# Substitutions in an antibody Fv directed at a bacterial MaoC-like domain-containing protein

Target, a bacterial MaoC-like domain-containing protein: MDRYWDDLRVGECWTSAPFTVSAEEIVAFGRAYDPQPMHTDPAAAARGRFGGLIASGWHVAALAMRAFVGAKPFGDTPLLGIGVDELRWLKPVRPGDELTVRREVIELKRSESKPDRGMVRTRGTVTDGSGETVMTVEVLTQMPLRPTGP

Starting Fv, numbered sequentially along each chain: VH: EVQLVQSGAEVKKPGASVKVSCKASGYKLYEFTIHWVRQAPGQGLEWIGGIIISQDTTKYRQKFQGRVTMTADTSTSTVYMELSSLRSEDTAVYYCARVYTDLYDGLVIDALYVWGQGTLVTVSS VL: DVQVTQSPSSLSASVGDRVTITCRSSQSVKTPGGRILFSWYLHKPGKAPQLLIYEVSNRLSGVPDRFSGSGSGTDFTLTISSLQPEDFATYYCMQRYKMSITFGQGTKVEIK

The predicted pose of the binder on its target:
């Protein structure tokens, strides 16, 4: 069944299956979007303060979005991203790390001016295989209400 | 600086329950995983379990499964560990602890670095 | 579950002695990224445990260089090259695997 704004509840959550990211993926993203040596050059990264290659924080955010979009926990109804708040990168992500994404609905607000839509604030988190949080974010999205009949 | 501050000592009778609190001052509790470790008199350190607050999940050592519950209250930045059906061998000092990561300084410590001061729980008939 | 066996259970030593404590895990465990989350702690009565060494051999800032960790696979060692008066304590190794944590039984280092 398709899900709409009015089907969501504060406290509702979704958790992804575990996934990994390869060194090749990390370097490719770094070269394209965040070309710092710690994301693109394993030898230089090994001599740096992290002792090895780490993913760009922006890459971790993109991976979290990919997992969410792929699983469609809020259904097939279009979701319009409005903004992000409180994005924090808390721990580096290394090649082969096992990651798990969670999204929890923390606020629902129906539009006062547009009766066919509402706003959803979710708390997104990414944890590694040791159970430690690597990223947190609040995501604000717009979602339609269930259509009424003709 | 984040610190872990635990509730005070408790004296309990066998069969009762105890609930120990661990307050994390400083940053958002949701960013941490809290582990609980105990030490009985004359014994070594023993991991009880932990709570991944960001994932709303717990993992308990099998020995404690069914007797322990860990919860978090993010509004008060406090984690709780409740142990039920207490026995005399549950007499111990109970610690909460967490790992430490500071990306600004490049510190990644995947080990229990930050510890609470400990809470003595005495179970006596 | 991973089991960790620590030896010896106690030892007597004099200031200046070289002390070696060993731990053996029941299985070799690594994170998917190949890291070994094995650490060493010092514990004194009335105080919380204190981290000394993490990820096998990384000395925590402020820990004296007489402390060193080594090991691979299932076998791990803490060495104190020249024992000092403040080093008389109980030492624990710890293996982390996923969220689970296993401590060794402890080694009490006493003054001879």
């Amino acid at each position: 069944m398709d899900r709409y704004w009015d089907d969501l509840r504060v406290g509702e959550c979704w958790t992804s299956a575990p996934f990994t990211v390869s060194a090749e993926e990390i370097v490719a993203f770094g070269r394209a979007y965040d070309p710092q040596p710690m994301h693109t050059d394993p030898a230089a990264a090994a001599r740096g303060r992290f002792g090895g290659l780490i993913a760009s924080g922006w890459h971790v955010a993109a991976l979290a979005m990919r997992a969410f979009v792929g699983a469609k926990p809020f259904g097939d109804t279009p979701l319009l991203g409005i903004g992000v708040d409180e994005l924090r990168w808390l721990k580096p992500v290394r090649p082969g790390d096992e990651l798990t994404v969670r999204r929890e609905v923390i606020e629902l607000k129906r539009s006062e001016s547009k009766p066919d839509r509402g706003m959803v604030r979710t708390r997104g988190t990414v944890t590694d295989g040791s159970g430690e949080t690597v990223m947190t974010v609040e995501v604000l999205t717009q979602m339609p209400l269930r259509p009424t009949g003709p | 600086e984040v610190q872990l501050v635990q509730s005070g000592a408790e004296v309990k009778k066998p069969g009762a329950s105890v609930k120990v609190s661990c307050k994390a001052s400083g940053y958002k509790l949701y960013e941490f995983t809290i582990h609980w470790v105990r030490q009985a008199p004359g014994q070594g350190l023993e991991w009880i379990g932990g709570i991944i607050i960001s994932q709303d999940t717990t993992k308990y050592r099998q020995k404690f499964q069914g007797r322990v519950t860990m919860t978090a209250d993010t509004s008060t930045s406090t984690v709780y560990m409740e142990l039920s059906s207490l026995r005399s061998e549950d007499t111990a000092v109970y610690y909460c602890a967490r790992v430490y990561t500071d990306l600004y300084d490049g510190l990644v410590i995947d080990a229990l670095y930050v510890w609470g001061q400990g809470t003595l729980v005495t179970v006596s008939s | 579950d991973v089991q960790v066996t620590q030896s010896p259970s106690s030892l007597s030593a004099s200031v200046g002695d070289r002390v070696t404590i060993t731990c053996r895990s029941s299985q070799s465990v690594k994170t998917p990224g190949g890291r070994i989350l094995f650490s060493w702690y010092l514990h004194k009565p009335g105080k919380a445990p204190q981290l000394l060494i993490y990820e096998v051999s990384n000395r925590l800032s402020g820990v004296p260089d007489r402390f060193s960790g080594s090991g691979s696979g299932t076998d791990f060692t803490l060495t104190i090259s020249s024992l000092q008066p403040e080093d008389f304590a109980t030492y624990y190794c710890m293996q982390r695997y996923k969220m689970s944590i296993t401590f060794g039984q402890g080694t009490k280092v006493e003054i001879k």

All structures and binding outcomes were computed predictions, and none was tested experimentally.

## Mutant 1

After heavy Tyr30Phe and Asp56Gln, the Fv was predicted to bind more tightly than the starting design and became the reference, the best design so far. Heavy Phe30 retained the packing against target Arg123 and added Thr136. Heavy Asp56 had only grazed target Arg102, whereas the longer glutamine lay against it and hydrogen-bonded to both Arg102 and Glu104. An amide, being both donor and acceptor, may suit this oppositely charged pair.

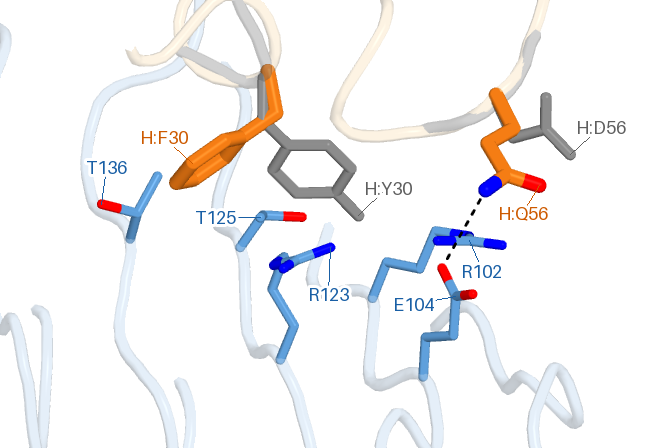
Heavy Tyr30Phe and Asp56Gln, with old side chains in gray, new ones in orange, and target Arg102, Glu104, Arg123 and Thr136 in blue. Here and below, any dashes link polar atoms that lie close in one sampled model; the text follows the consensus of the predictions, so the two can differ.

## Mutant 2

With heavy Phe30Tyr and light Pro32Glu, the predicted interface was about as good as that of the reference, which was retained. Either ring at heavy position 30 contacted target Arg123 and Thr136, suggesting that the hydroxyl mattered little. Light Glu32 reached target Asp97 and Glu98 where proline had made little contact, but repulsion from Glu98 may have cancelled any benefit.

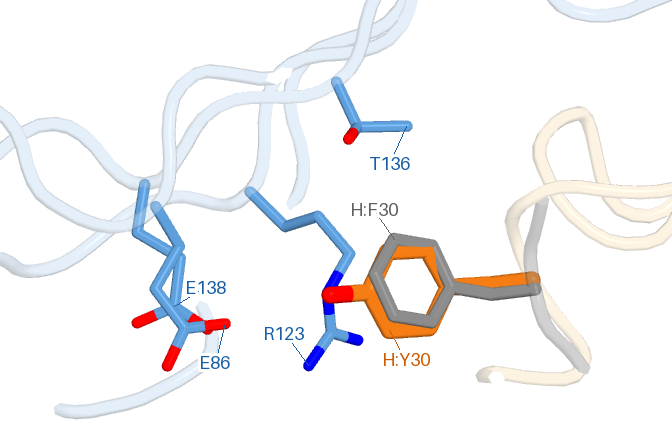
Heavy Phe30Tyr with target Glu86, Arg123, Thr136 and Glu138.

## Mutant 3

When heavy Glu31Leu and Thr33Leu were introduced into the reference, predicted binding declined. Heavy position 31 exchanged contact with target Leu90 for Thr133 and Thr136. Heavy Leu33 rested on target Gly131 and Glu132 but could not reproduce the threonine's hydrogen bond to the Gly131 backbone. Heavy Lys28 also lost its salt bridge to target Glu86, and heavy Ser54 its hydrogen bond to target Thr133. The new contacts apparently did not repay these polar losses.

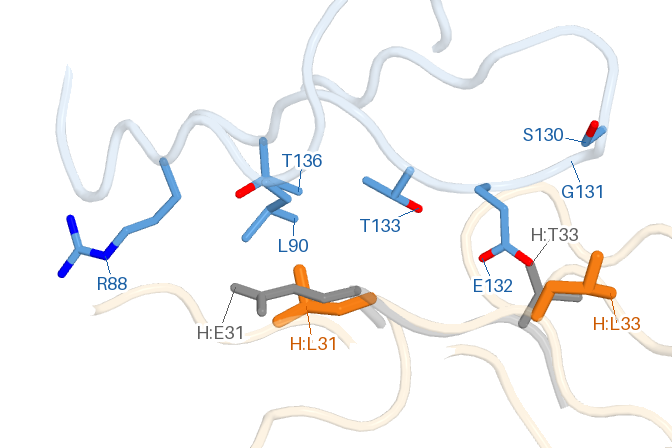
Heavy Glu31Leu and Thr33Leu with target Leu90, Gly131, Glu132, Thr133 and Thr136.

## Mutant 4

Once heavy Glu31Tyr was introduced, the modelled interaction persisted at about the same strength, and the reference stood. The tyrosine kept contact with target Leu90, reached Thr136 and hydrogen-bonded through its backbone to Thr133. These additions brought no clear gain, and light Arg96 meanwhile ceased to pack against target Glu132.

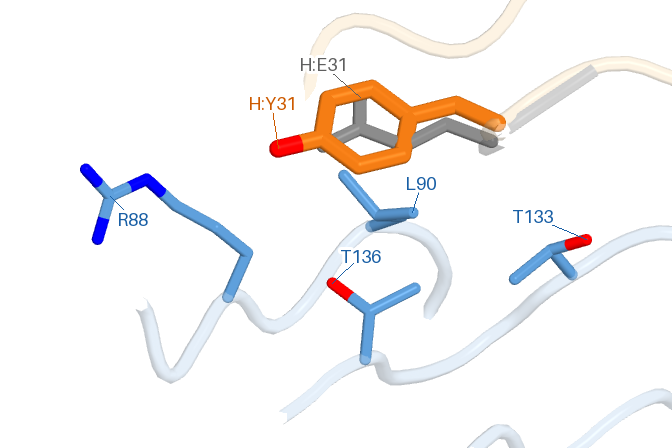
Heavy Glu31Tyr with target Arg88, Leu90, Thr133 and Thr136.

## Mutant 5

Heavy Val99Asn and Leu103Gln, applied to the reference, yielded a much looser predicted binder. Heavy Asn99 added a hydrogen bond to target Glu132, but heavy Gln103 touched target Arg88 and Leu90 where leucine had covered Leu90, Lys91 and Pro92. Heavy Asp110 also came near target Asp128 and Glu132. Reduced nonpolar packing and repulsion between carboxylates could both have contributed.

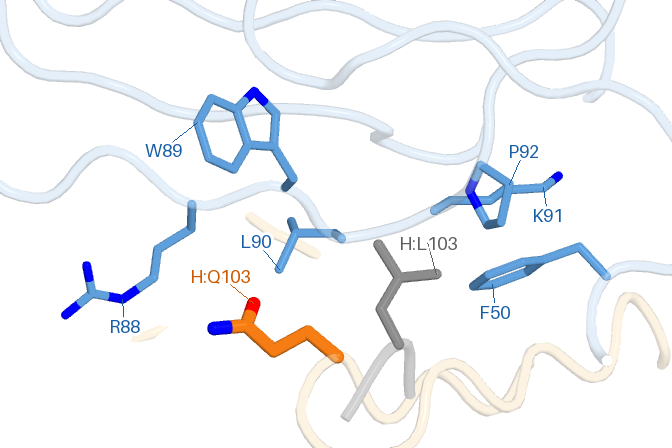
Heavy Leu103Gln with target Arg88, Leu90, Lys91 and Pro92.

## Mutant 6

After light Thr31Ala and Arg96Glu, the Fv was expected to bind far more loosely than the reference. The complex could not be modelled reliably, leaving the new contacts unknown. Light Thr31 had merely brushed target Ser130, whereas light Arg96 had hydrogen-bonded to that residue's backbone and formed a salt bridge with target Glu132. Charge reversal beside Glu132 was a plausible cause, although it was not tested alone.

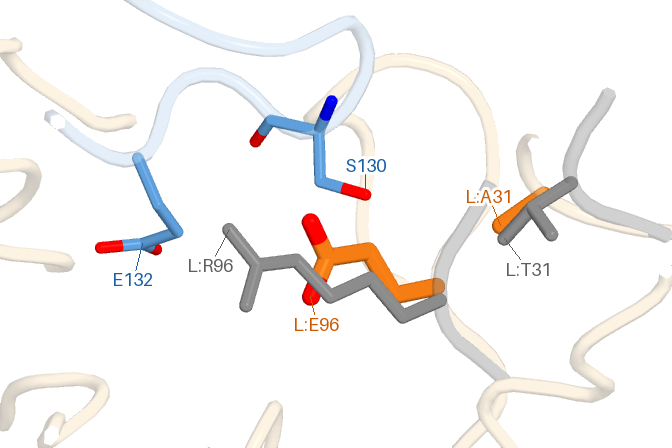
Light Arg96Glu and Thr31Ala, laid onto the earlier design's pose, with target Ser130 and Glu132.

## Mutant 7

When heavy Leu103Asp and light Thr31His were introduced, computed binding declined relative to the reference. Heavy Asp103 formed a salt bridge with target Arg88 but gave up the packing against Leu90, Lys91 and Pro92. Heavy Val108 also left target Pro92, and light His31 found no consistent partner. As in mutant 5, a polar residue seemed a poor replacement for this leucine, though both mutants carried a second substitution.

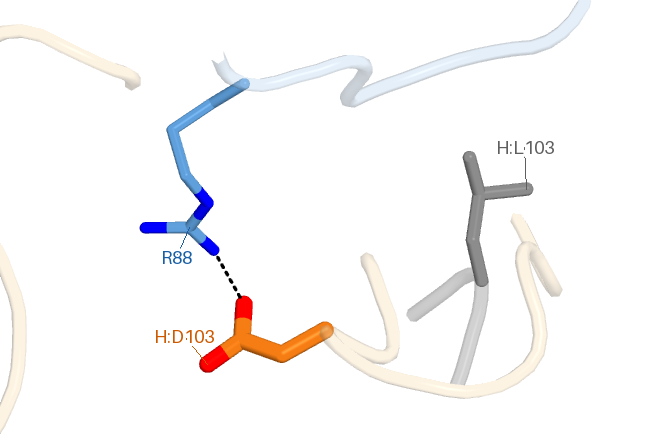
Heavy Leu103Asp with target Arg88, the old binder laid onto the new pose.

## Mutant 8

Once heavy Val108Gln and light Arg35Trp were introduced into the reference, the predicted interaction weakened. Heavy Gln108 contacted target Lys91 and Pro92, as valine had. Light Trp35 lay against target Arg94 and Asp97 and removed a positive charge from near Lys91 and Arg94. These seemingly benign changes did not explain the decline.

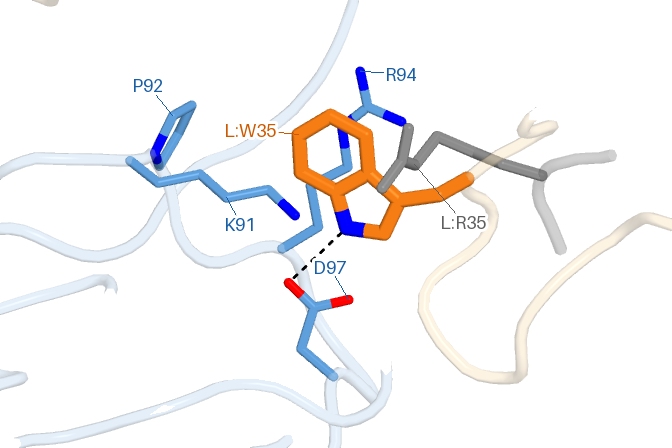
Light Arg35Trp with target Lys91, Pro92, Arg94 and Asp97.

## Mutant 9

Heavy His35Arg yielded a tighter predicted binder and was carried forward in the new reference. Histidine had scarcely reached target Glu132. The longer, positively charged arginine formed a salt bridge with it and hydrogen-bonded to the backbone of target Ser130. These bonds probably accounted for the gain, which came although light Arg96 lost its packing against the same glutamate.

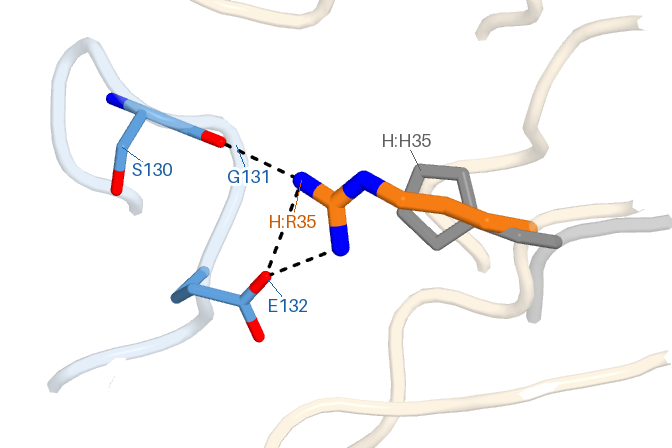
Heavy His35Arg with target Ser130, Gly131 and Glu132.

## Mutant 10

With heavy Thr101Glu, the predicted interface was worse than that of the reference. The glutamate preserved the threonine's contact with target Lys91 but made no salt bridge to it. Its charge instead lay close to target Glu132, suggesting that the site that had welcomed arginine repelled an acid.

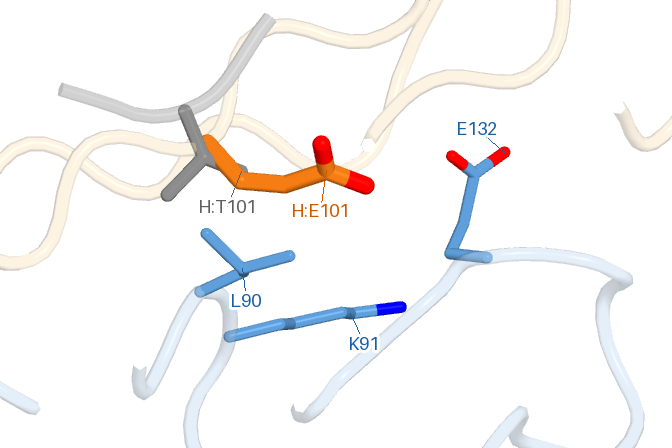
Heavy Thr101Glu with target Leu90, Lys91 and Glu132.

## Mutant 11

When heavy Glu31Tyr and Gln55Met were introduced, predicted binding improved, and this mutant became the reference. Heavy Gln55 had hydrogen-bonded to target Thr125 and Thr127; methionine instead spread across Thr100, Arg102, Thr125 and Thr127. Threonine methyl groups and the arginine's aliphatic stem may make this strand surface hospitable to a flexible nonpolar chain. Heavy Tyr31 again added target Thr136, while heavy Lys28 lost its salt bridge to target Glu86. Because heavy Glu31Tyr alone had been neutral, methionine was the likelier contributor, although that test used an earlier reference.

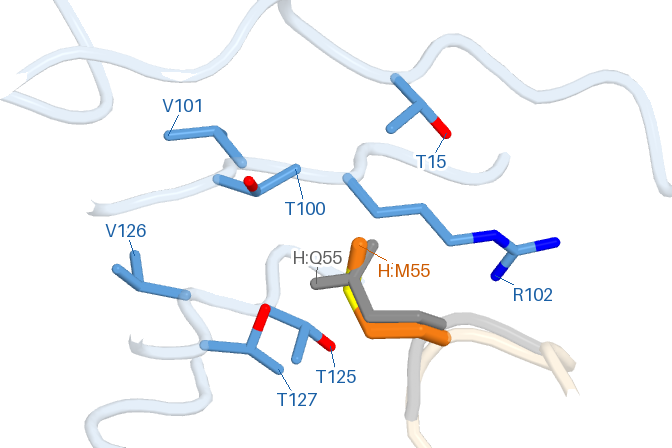
Heavy Gln55Met with target Thr100, Arg102, Thr125 and Thr127.

## Mutant 12

After heavy Ser54Leu and Asp110Tyr, the Fv was predicted to bind much more loosely than the reference. Heavy Leu54 gained contacts with target Arg102 and Thr136 but lacked the serine's hydrogen bond to Thr133. Heavy Tyr110 replaced a salt bridge to target Lys91 with packing alone. Heavy Phe30 also lost target Arg123 and Thr136, so the added bulk may have disturbed neighbouring contacts as well.

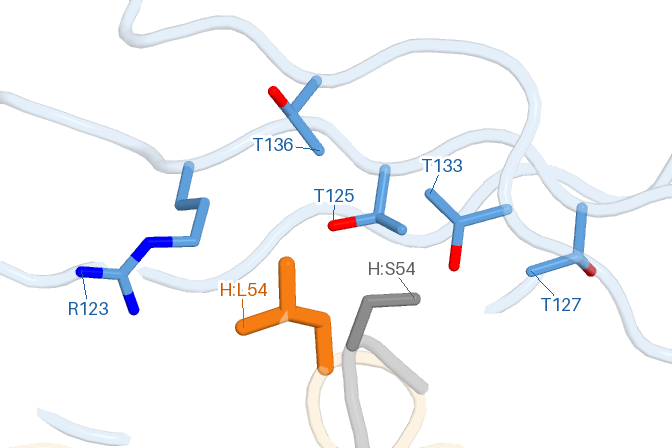
Heavy Ser54Leu with target Arg123, Thr125, Thr133 and Thr136.

## Mutant 13

With heavy Arg35Tyr and Asp110Leu, the computed interface was poorer than that of the reference. Heavy Tyr35 hydrogen-bonded to target Glu132, without the arginine's salt bridge or its bond to the Ser130 backbone. Heavy Leu110 simply rested against target Lys91. The loss of two charge pairs was the probable cause, though their shares could not be separated.

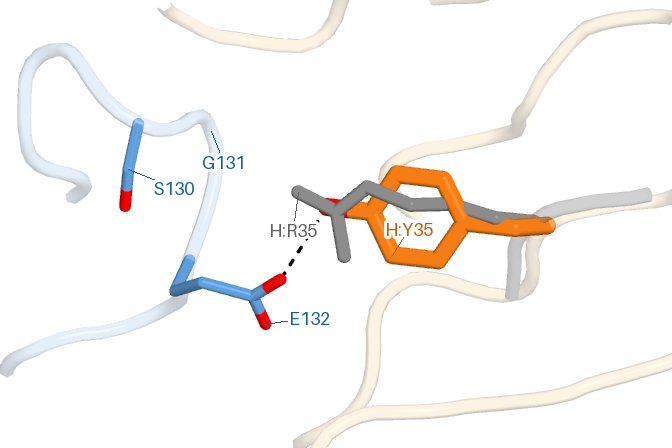
Heavy Arg35Tyr with target Ser130, Gly131 and Glu132.

## Mutant 14

When heavy Thr101Met was introduced, predicted binding held steady, and the substitution was not kept. Methionine packed against target Leu90, which threonine had only skimmed, but heavy Val108 lost target Pro92 and heavy Asp110 approached the like-charged target Glu132. These effects may have balanced. Together with mutant 10, this suggested that the position tolerated length better than negative charge.

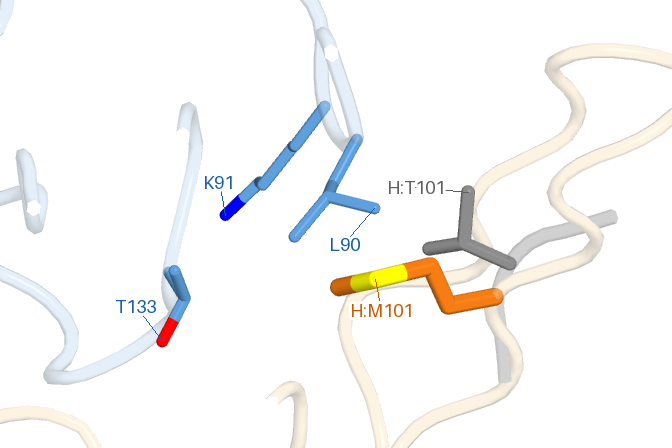
Heavy Thr101Met with target Leu90, Lys91 and Thr133.

## Mutant 15

Once heavy Ile52Gln and light Met99Leu were introduced into the reference, the modelled interaction weakened. Both original residues had lain against target Gly131. Heavy Gln52 kept that contact and hydrogen-bonded to the glycine's backbone, while light Leu99 hardly reached it. Poorer nonpolar cover of the glycine may have mattered, but with polar bonds also gained elsewhere, the contacts gave no clear explanation.

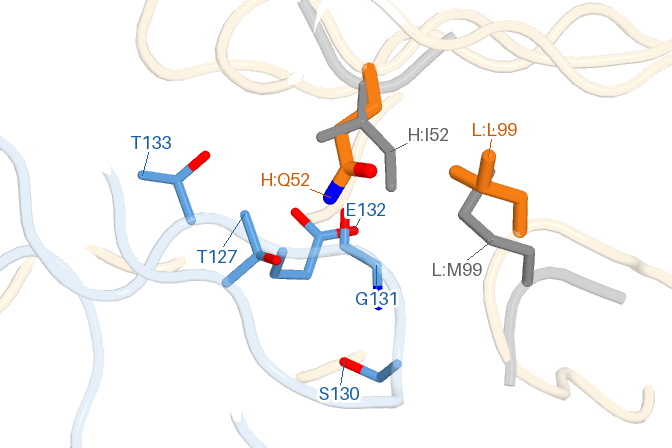
Heavy Ile52Gln and light Met99Leu with target Ser130, Gly131 and Glu132.

## Mutant 16

Heavy Arg35His and light Arg96Tyr, applied to the reference, yielded a far looser predicted binder. Heavy His35 made no lasting contact, while light Tyr96 hydrogen-bonded to target Glu132 and the Ser130 backbone. Both arginine salt bridges to Glu132 were gone, and neutral hydrogen bonding apparently could not replace them.

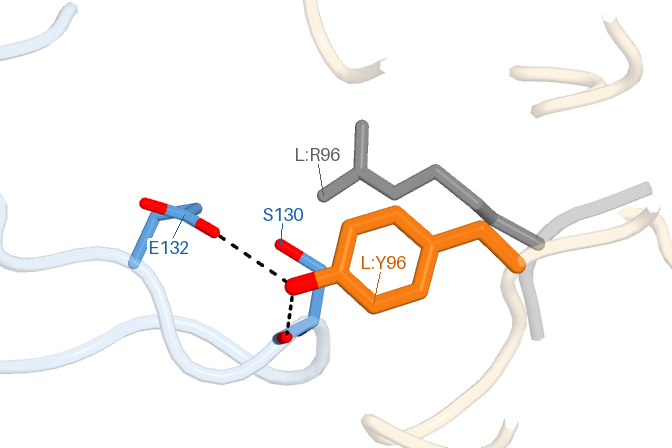
Light Arg96Tyr with target Ser130 and Glu132.

## Mutant 17

After heavy Thr33Val and Val99Pro, the Fv was expected to bind much more loosely than the reference. Heavy Val33 contacted target Gly131 and Glu132, bonding to the latter through its own backbone, but lacked the hydroxyl that had engaged the Gly131 backbone. Heavy Pro99, like valine, touched target Glu132, yet heavy Arg35 lost its salt bridge to that residue. The missing hydroxyl, the proline's constrained backbone, or both may have distorted the site.

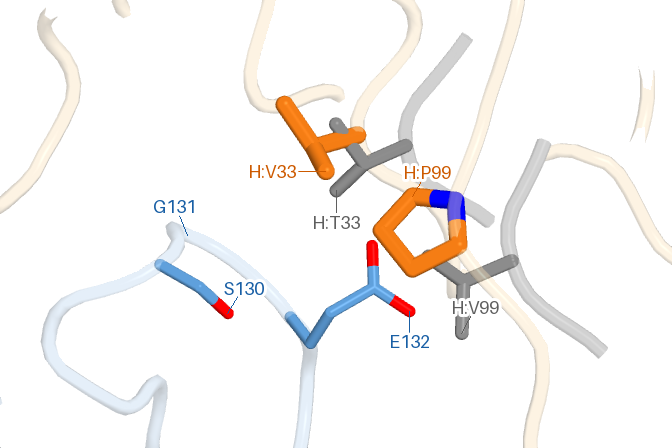
Heavy Thr33Val and Val99Pro with target Ser130, Gly131 and Glu132.

## Final design and preferences of the target

Mutant 11 was the best design overall, with a predicted interface far better than that of the starting Fv. It carried heavy Tyr30Phe, Glu31Tyr, His35Arg, Gln55Met and Asp56Gln, and an unchanged light chain.

Final sequence: VH: EVQLVQSGAEVKKPGASVKVSCKASGYKLFYFTIRWVRQAPGQGLEWIGGIIISMQTTKYRQKFQGRVTMTADTSTSTVYMELSSLRSEDTAVYYCARVYTDLYDGLVIDALYVWGQGTLVTVSS VL: DVQVTQSPSSLSASVGDRVTITCRSSQSVKTPGGRILFSWYLHKPGKAPQLLIYEVSNRLSGVPDRFSGSGSGTDFTLTISSLQPEDFATYYCMQRYKMSITFGQGTKVEIK

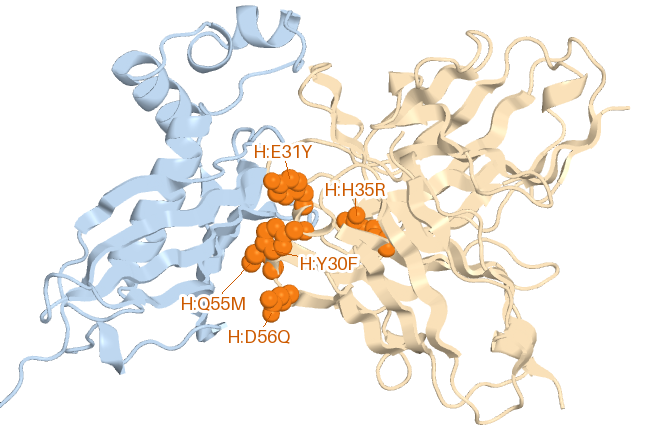
The final complex, with the target in pale blue, the binder in pale orange, and side chains that differ from the start as orange spheres.

The predictions chiefly favored positive charge around target Glu132, supplied by heavy Arg35 and light Arg96. Beside it, they favored a small hydroxyl side chain at heavy position 33 to bond with the target Gly131 backbone, and nonpolar cover from heavy Ile52 and light Met99.

On the target's strands, the preferred combination was an aromatic ring at heavy position 30, serine at 54, methionine at 55 and glutamine at 56, with either glutamate or tyrosine tolerated at 31. At target Leu90 to Pro92, the predictions favored nonpolar heavy Leu103 and Val108, with heavy Asp110 pairing with target Lys91. Many of these preferences rested on paired substitutions and were correspondingly less certain.

The predictions disfavored new acids near target Glu132, neutral replacements for the salt bridges to Glu132 and Lys91, and hydrophobic replacements for heavy Thr33 or Ser54. Mutants that put asparagine or proline at heavy position 99, or polar residues at heavy 52, 103 or 108, also fared poorly, even when they formed a new hydrogen bond or salt bridge.